User: The target is a bacterial CHRD domain-containing protein.

Target sequence: MTVSLGQQNGSGESGSATLTKVGDRTKVVINLQSSSATAISQPAHIHKGSCAKLDPTPQYALTNVRVGKSTTTVNVKLDDLRKGSYAINVHKSMADLKTYVACGDIGSAKPSPSGGSGGYKY

Starting minibinder: QALSKLNRKELIELYEILEYIFQELMTEVEENDDDDSPEVNKEVSRFTSKYQKISNEFVKKGPKDTKALRKIIKRFMKLLKELMEFLRRRRRRQ

Predicted structure:
Amino acid sequence: MTVSLGQQNGSGESGSATLTKVGDRTKVVINLQSSSATAISQPAHIHKGSCAKLDPTPQYALTNVRVGKSTTTVNVKLDDLRKGSYAINVHKSMADLKTYVACGDIGSAKPSPSGGSGGYKY
Amino acid sequence: QALSKLNRKELIELYEILEYIFQELMTEVEENDDDDSPEVNKEVSRFTSKYQKISNEFVKKGPKDTKALRKIIKRFMKLLKELMEFLRRRRRRQ
């Protein structure tokens, strides 16, 4: 599945994360693009909540985003991430964890169809 | 070692270096697991769990508490030692 990562706090950073089932674990691949320079190493985590109301205590650590990429196989089932309320969040730097730069909702967050609806209920 | 001589900024920079090394070592472990070995999968899960605890402690305490940051770095160095030893044993078997 693919999660869209939207910029936060005017960061100019956006992209996507690909979540793939690996047995009872989940492979998370982050790809970010930025319109300006970023810190060389940007922490990333899965947090409870949504990007609009994020629990600041991370649940699952991802590897830091470096050169726009992070790859981690986390010890959680993909189906559990889908059923719950979780978000992928990228922090500005190791020195500034409180500033968020990119975020995307996993699973139960409503996808927003951009051109029209297929008529399904969620 | 000489962690008591490093200031908070230097300790954060050291943490970044250890995390980069962790990424590189874990990539090597996963790329060299052509057979999807149960032993490798178990060790990857174990290393990932330890990294998660280290990262979570850093988020909670590391930027604000230099003493906690030194303890976090010692745990990270221990994790990297275990990971390097695991890779060393696998390279010998190959």

Model: All structures and binding effects discussed here are computed, not measured.

User: Categorise the binder mutations Ile12Trp plus Glu16Met: affinity-enhancing, affinity-reducing or affinity-neutral?

Model: Strongly affinity-reducing, by prediction. Both original first-helix residues lie against target Met94, and Glu16 also meets target Ser41 and Arg66. The variant has no reliable pose, so tryptophan's bulk and the lost charge are only possible causes.

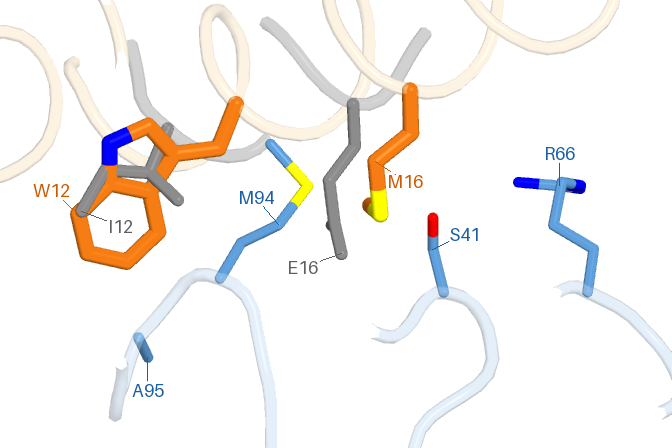
Ile12Trp and Glu16Met near target Ser41, Arg66 and Met94, with old side chains gray, new ones orange and target residues blue. Each close-up shows one of several predicted models, with close polar atoms joined by dashes; the text counts only contacts that most of the models share.

User: Is the Tyr15Ser, Glu19Asp, Ser45Lys variant predicted to be the better binder?

Model: Yes, predicted far better, and it becomes the running best. On the second helix, Lys45 adds a salt bridge to target Asp24 and packing against Arg25. The shorter Asp19 loses the salt bridge to target Arg66, but keeps its hydrogen bond to Asn64's backbone and gains contact with Thr63. Ser15 still touches target Met94. No single mutation can claim the gain.

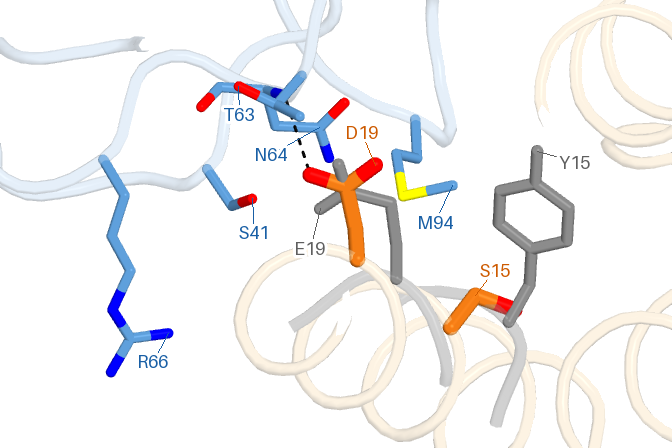
Glu19Asp and Tyr15Ser near target Thr63, Asn64, Arg66 and Met94.

User: Would Asp33Glu with Tyr51Phe help or hurt?

Model: Neither, in the predictions. Binder loop position 33 makes no lasting target contact. Phe51 loses tyrosine's hydrogen bond to target Leu62's backbone but still covers Ala61, Leu62 and Thr63, suggesting the ring matters more than the hydroxyl.

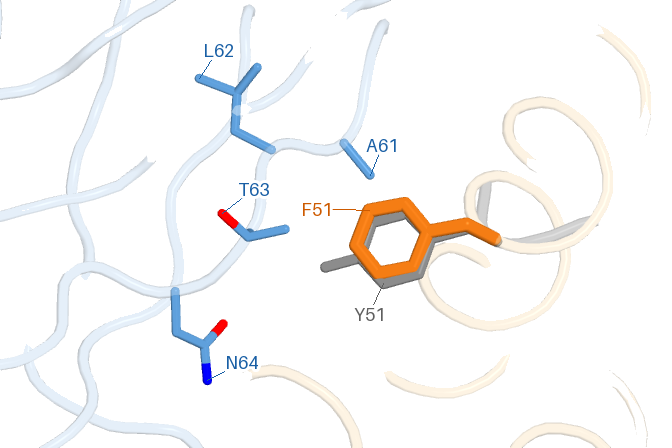
Tyr51Phe beside target Ala61, Leu62 and Thr63.

User: Can Arg8Leu, Glu16Ala and Tyr51Phe out-bind the running best?

Model: No, a tie is predicted. Arg8 only grazes target Ala95, so leucine forfeits little. Ala16 keeps just faint contact with target Ser41 and Met94, while Phe51 preserves the ring's packing. Glutamate at 16 seems dispensable.

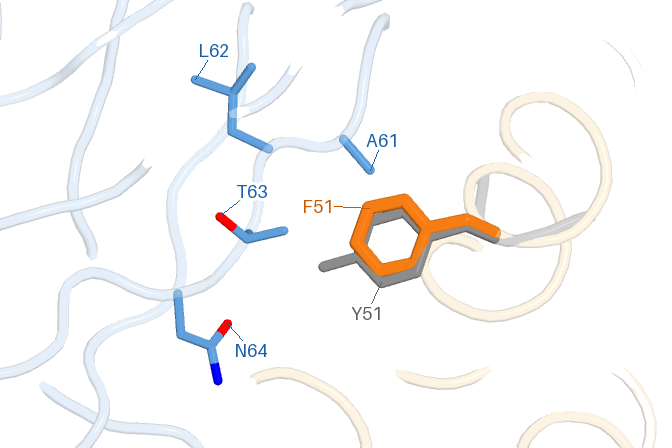
Tyr51Phe against target Ala61, Leu62 and Thr63.

User: How would you categorise Asp19Lys, Glu30Tyr and Thr48Phe?

Model: As sharply reducing predicted affinity, with no trustworthy pose. In the running best, Asp19 bonds to target Asn64, Glu30 pairs with target Arg25, and Thr48 rests on target Asn75. Removing two acids near target arginines could be costly, as could crowding by phenylalanine.

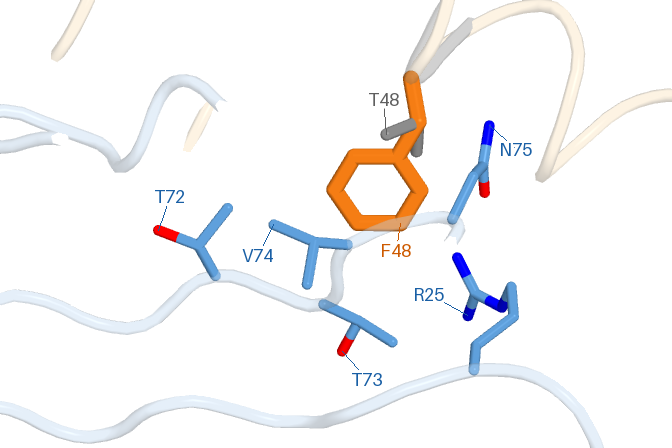
Thr48Phe, overlaid on the earlier pose, near target Arg25 and Asn75.

User: Is Glu16Asp, Gln23Glu and Pro38Lys predicted to bind better?

Model: No, predicted comparable. Asp16 adds hydrogen bonds to target Ser41 and Asn64. Glu23 keeps glutamine's bonds to target Thr63 and Thr71, and both new acids pair with Arg66. Binder position 38 stays off the interface. The added contacts bring no net gain, perhaps because burying charges costs hydration.

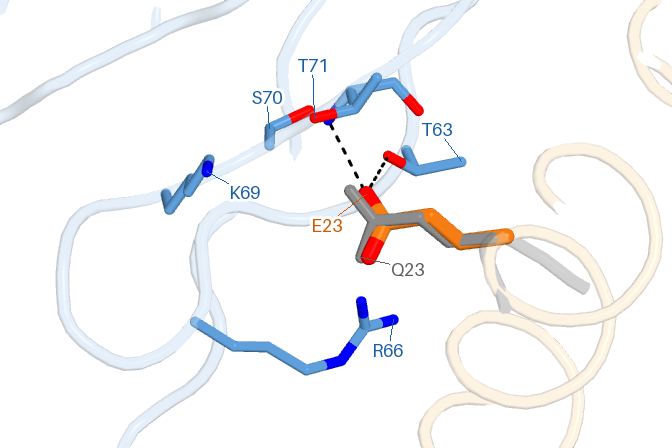
Gln23Glu near target Thr63, Arg66 and Thr71.

User: Do Glu16Asp and Arg89Glu help or hurt the interaction?

Model: Neither, as modelled. Asp16 again bonds to target Ser41, Asn64 and Arg66 while staying on Met94. Position 89, on the binder's third helix, has no steady target contact with either charge.

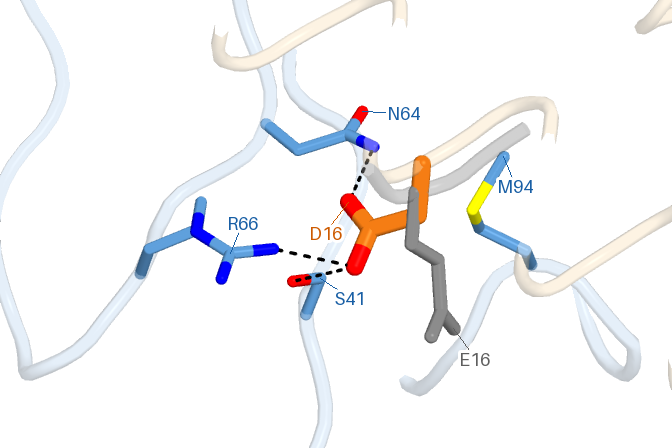
Glu16Asp among target Ser41, Asn64, Arg66 and Met94.

User: Could Glu16Gln with Gln52Asp out-bind the running best?

Model: No, it is expected to tie. Uncharged Gln16 meets target Ser41 and Met94 as glutamate does. The shorter Asp52 gives up packing on target Tyr60 and Ala61 but retains a hydrogen bond to Ala61's backbone, which may suffice.

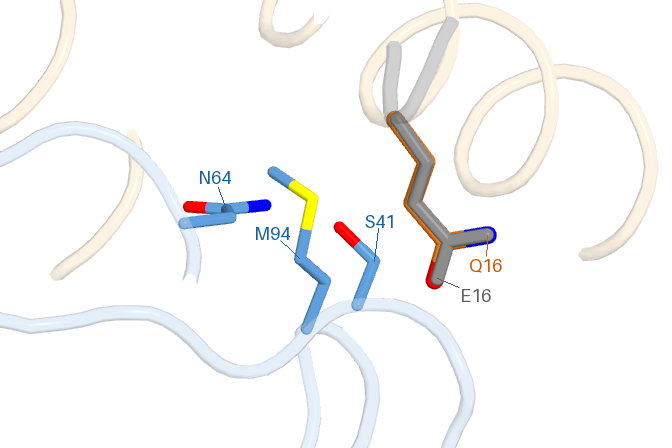
Glu16Gln beside target Ser41, Asn64 and Met94.

User: Which category fits Ile12Ser, Tyr20Arg and Tyr51Phe?

Model: Affinity-reducing, by a large predicted margin. Arg20 puts a positive charge beside target Arg66, where tyrosine's ring lay. Ser12 loses isoleucine's contact with target Ala95 and only brushes Met94. Since Phe51 is tolerated in earlier designs, repulsion or lost packing is the likelier cause.

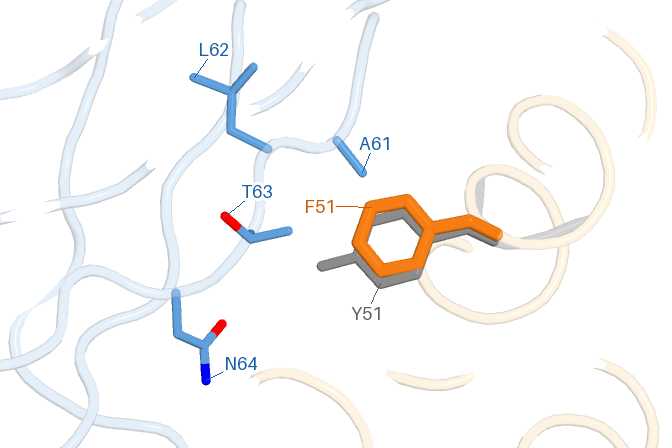
Tyr51Phe alongside target Ala61, Leu62 and Thr63.

User: Is Tyr20Phe with Lys45Val the better binder in the predictions?

Model: No, predicted about equal. Phe20 keeps an aromatic ring against target Arg66. Val45 loses the salt bridge to target Asp24 and the packing on Arg25 and Asn75, though its backbone still bonds to Asn75. Lysine's side chain therefore looks optional.

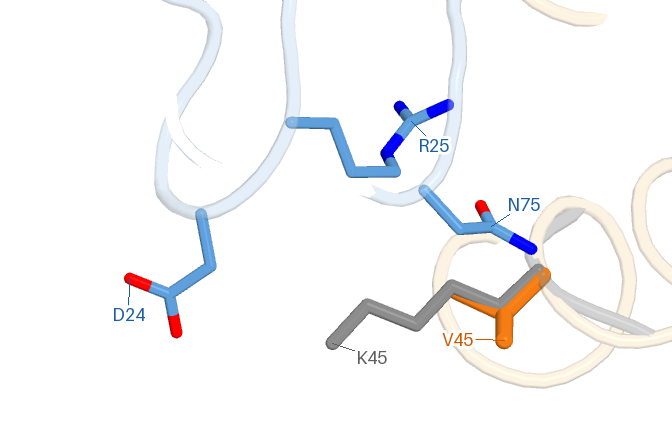
Lys45Val near target Asp24, Arg25 and Asn75.

User: Would Lys45Ala and Tyr51Phe help or hurt?

Model: Neither is predicted. Ala45 also keeps only the backbone bond to target Asn75, and Phe51 packs as before. Binder Glu30's salt bridge to target Arg25 disappears too, at no apparent cost.

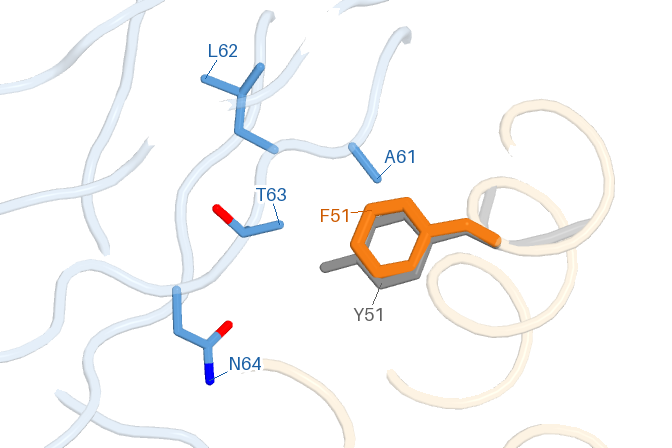
Tyr51Phe next to target Ala61, Leu62 and Thr63.

User: Can Glu16Ser, Asp19Asn and Tyr51Ser beat the running best?

Model: No, it is predicted to fall far short, and its placement is uncertain. Ser51 removes the ring covering target Ala61 to Thr63, and Asn19 removes the charge beside target Asn64. Either seems more suspect than the change at binder position 16, which tolerates even alanine.

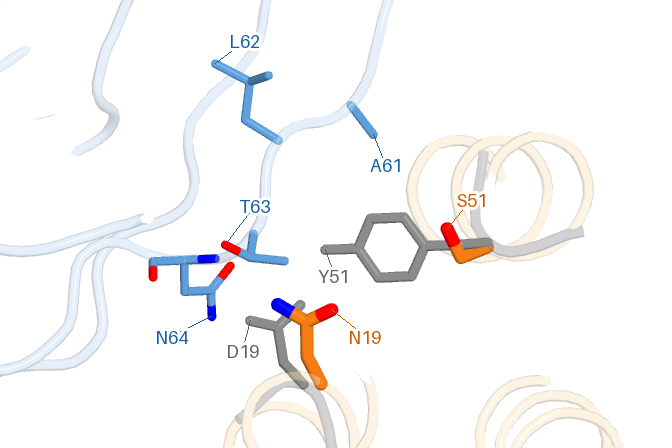
Tyr51Ser and Asp19Asn, overlaid on the earlier pose, near target Ala61 to Asn64.

User: Categorise Glu16Asp, Asp19Thr and Lys45His.

Model: Markedly affinity-reducing, by prediction. Thr19 hardly reaches target Asn64, losing aspartate's hydrogen bond and its packing on Thr63. Binder His45 loses the salt bridge to target Asp24 but stays on Asn75. Asp16 and loss of that bridge are both tolerated in other designs, which points toward Asp19Thr without isolating it.

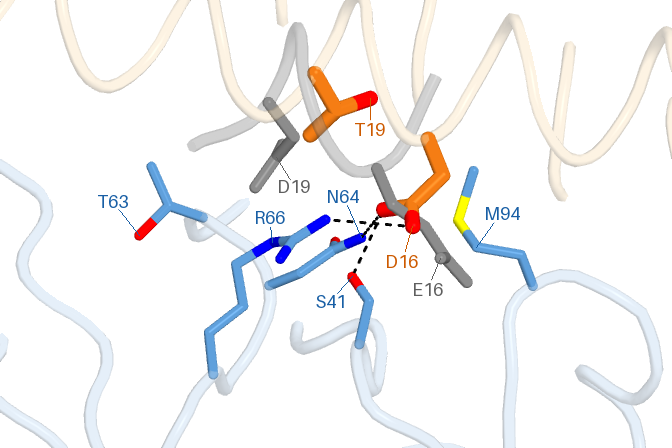
Glu16Asp and Asp19Thr near target Ser41, Thr63, Asn64 and Arg66.

User: Is Tyr20Lys, Phe22Leu and Ser49Asn predicted to be better?

Model: No, predicted much worse. Lys20 still lies against target Arg66, but replaces a ring with a positive charge. Leu22 loses phenylalanine's contact with target Thr63, while Asn49 preserves a hydrogen bond to target Asn75. Losing either ring could be responsible.

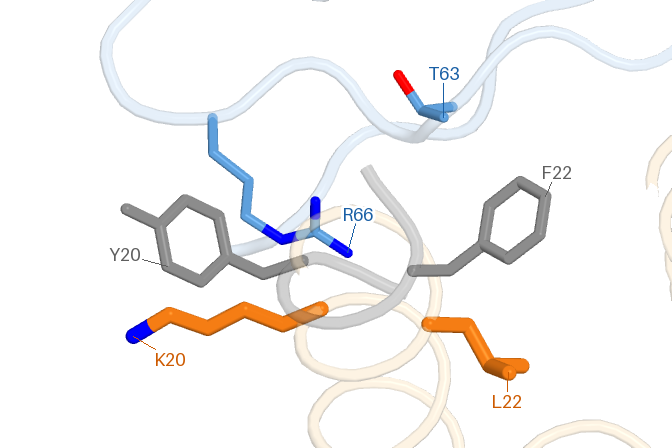
Tyr20Lys and Phe22Leu near target Thr63 and Arg66.

User: Would Ile12Arg with Lys64Met help or hurt?

Model: Help, according to the predictions, making this the new running best. Arg12 spans target Met94 and Ala95, where isoleucine meets only Ala95, plausibly through its longer reach. Binder loop position 64 has no steady contact either way, though an indirect effect is possible. Elsewhere, binder Thr48, Ser55 and Asn56 gain contacts with target Arg25, His45 and Pro58, respectively.

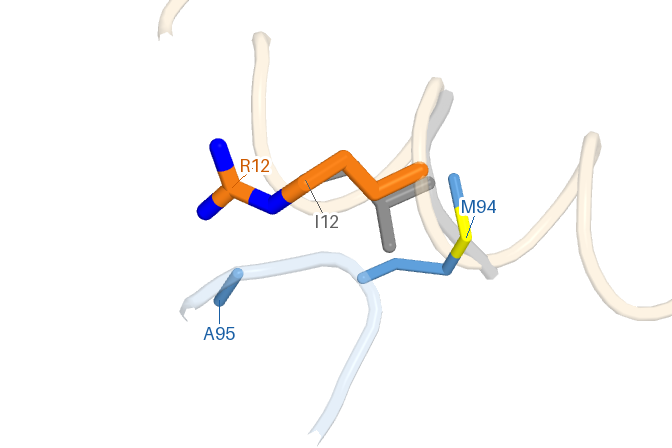
Ile12Arg beside target Met94 and Ala95.

User: Can Ser15Tyr, Asn56Ser and Val59Phe out-bind the running best?

Model: No, it is predicted to fall short. Tyr15 makes fuller contact with target Met94, but Ser56 loses asparagine's packing on target Pro58 and its bond to Gln59's backbone. Phe59 trades valine's contacts with target Pro58 and His91 for Pro43, His45, Met94 and Leu97. Loosening the hold around Pro58 may outweigh the new packing.

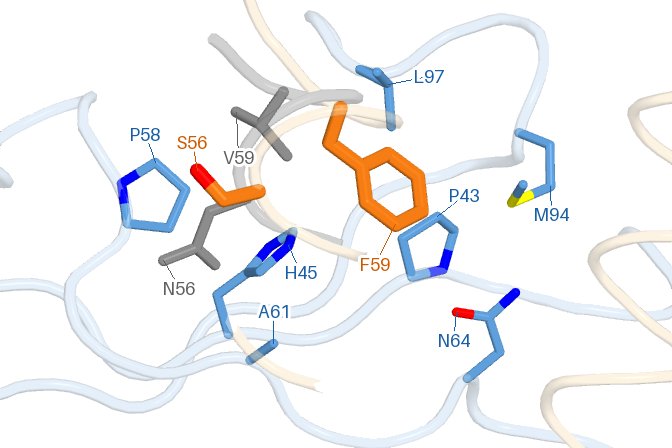
Val59Phe and Asn56Ser near target Pro43, His45, Pro58, Met94 and Leu97.

User: How would you categorise Met26Val with Asn56Ser?

Model: Heavily affinity-reducing, as computed. Ser56 again loses the bond to target Gln59 and only skims Pro58. Binder position 26 has no steady target contact, though branched valine could disturb its helix. Asn56Ser is a recurring suspect, but never appears alone.

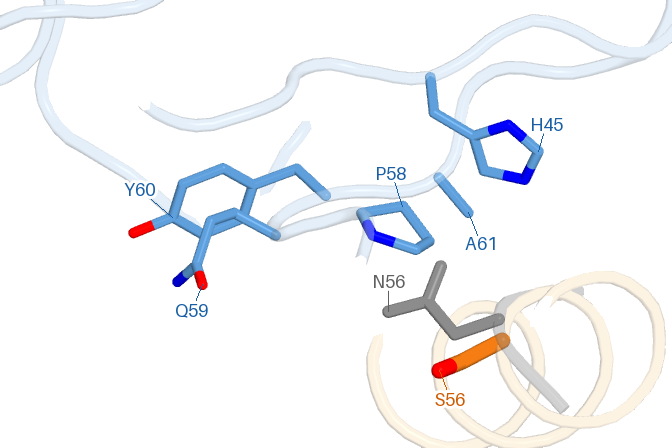
Asn56Ser near target Pro58 and Gln59.

User: Which design is best overall, and what does this target want?

Model: The best carries Tyr15Ser, Glu19Asp, Ser45Lys, Ile12Arg and Lys64Met. It is predicted to bind far better than the start, with a confidently modelled interface.

Final sequence: QALSKLNRKELRELSEILDYIFQELMTEVEENDDDDSPEVNKEVKRFTSKYQKISNEFVKKGPMDTKALRKIIKRFMKLLKELMEFLRRRRRRQ

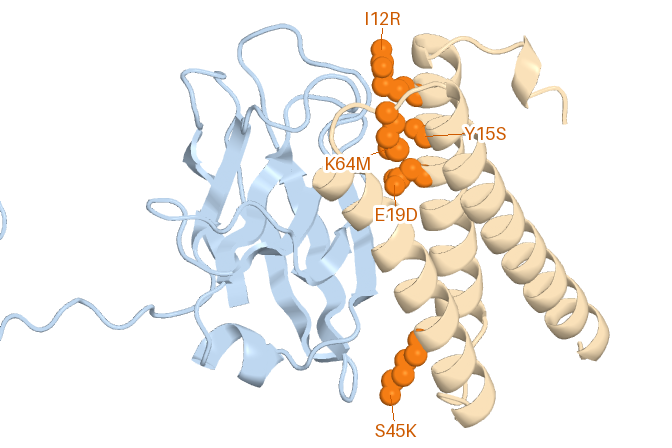
The final complex, with the target pale blue, the binder pale orange and changed side chains as orange spheres.

The predictions favor two binder helices laid along target Pro58 to Arg66, extending to Met94 on one side and Asn75 on the other. On the first helix, they favor a long side chain such as Arg12 over target Met94 and Ala95, Asp19 bonded to target Asn64, an aromatic at 20 against target Arg66, Phe22 on target Thr63, and glutamine or glutamate at 23 bonding to target Thr63 and Thr71. On the second, they favor an aromatic at 51 over target Ala61 to Thr63, with Asn56 and Val59 against target Pro58. Binder positions 16 and 45 accept varied side chains, and extra salt bridges do not reliably help.

Although every design combines mutations, the predictions argue against a positive charge at binder position 20, lysine, asparagine or threonine at 19, and serine at 51 or 56.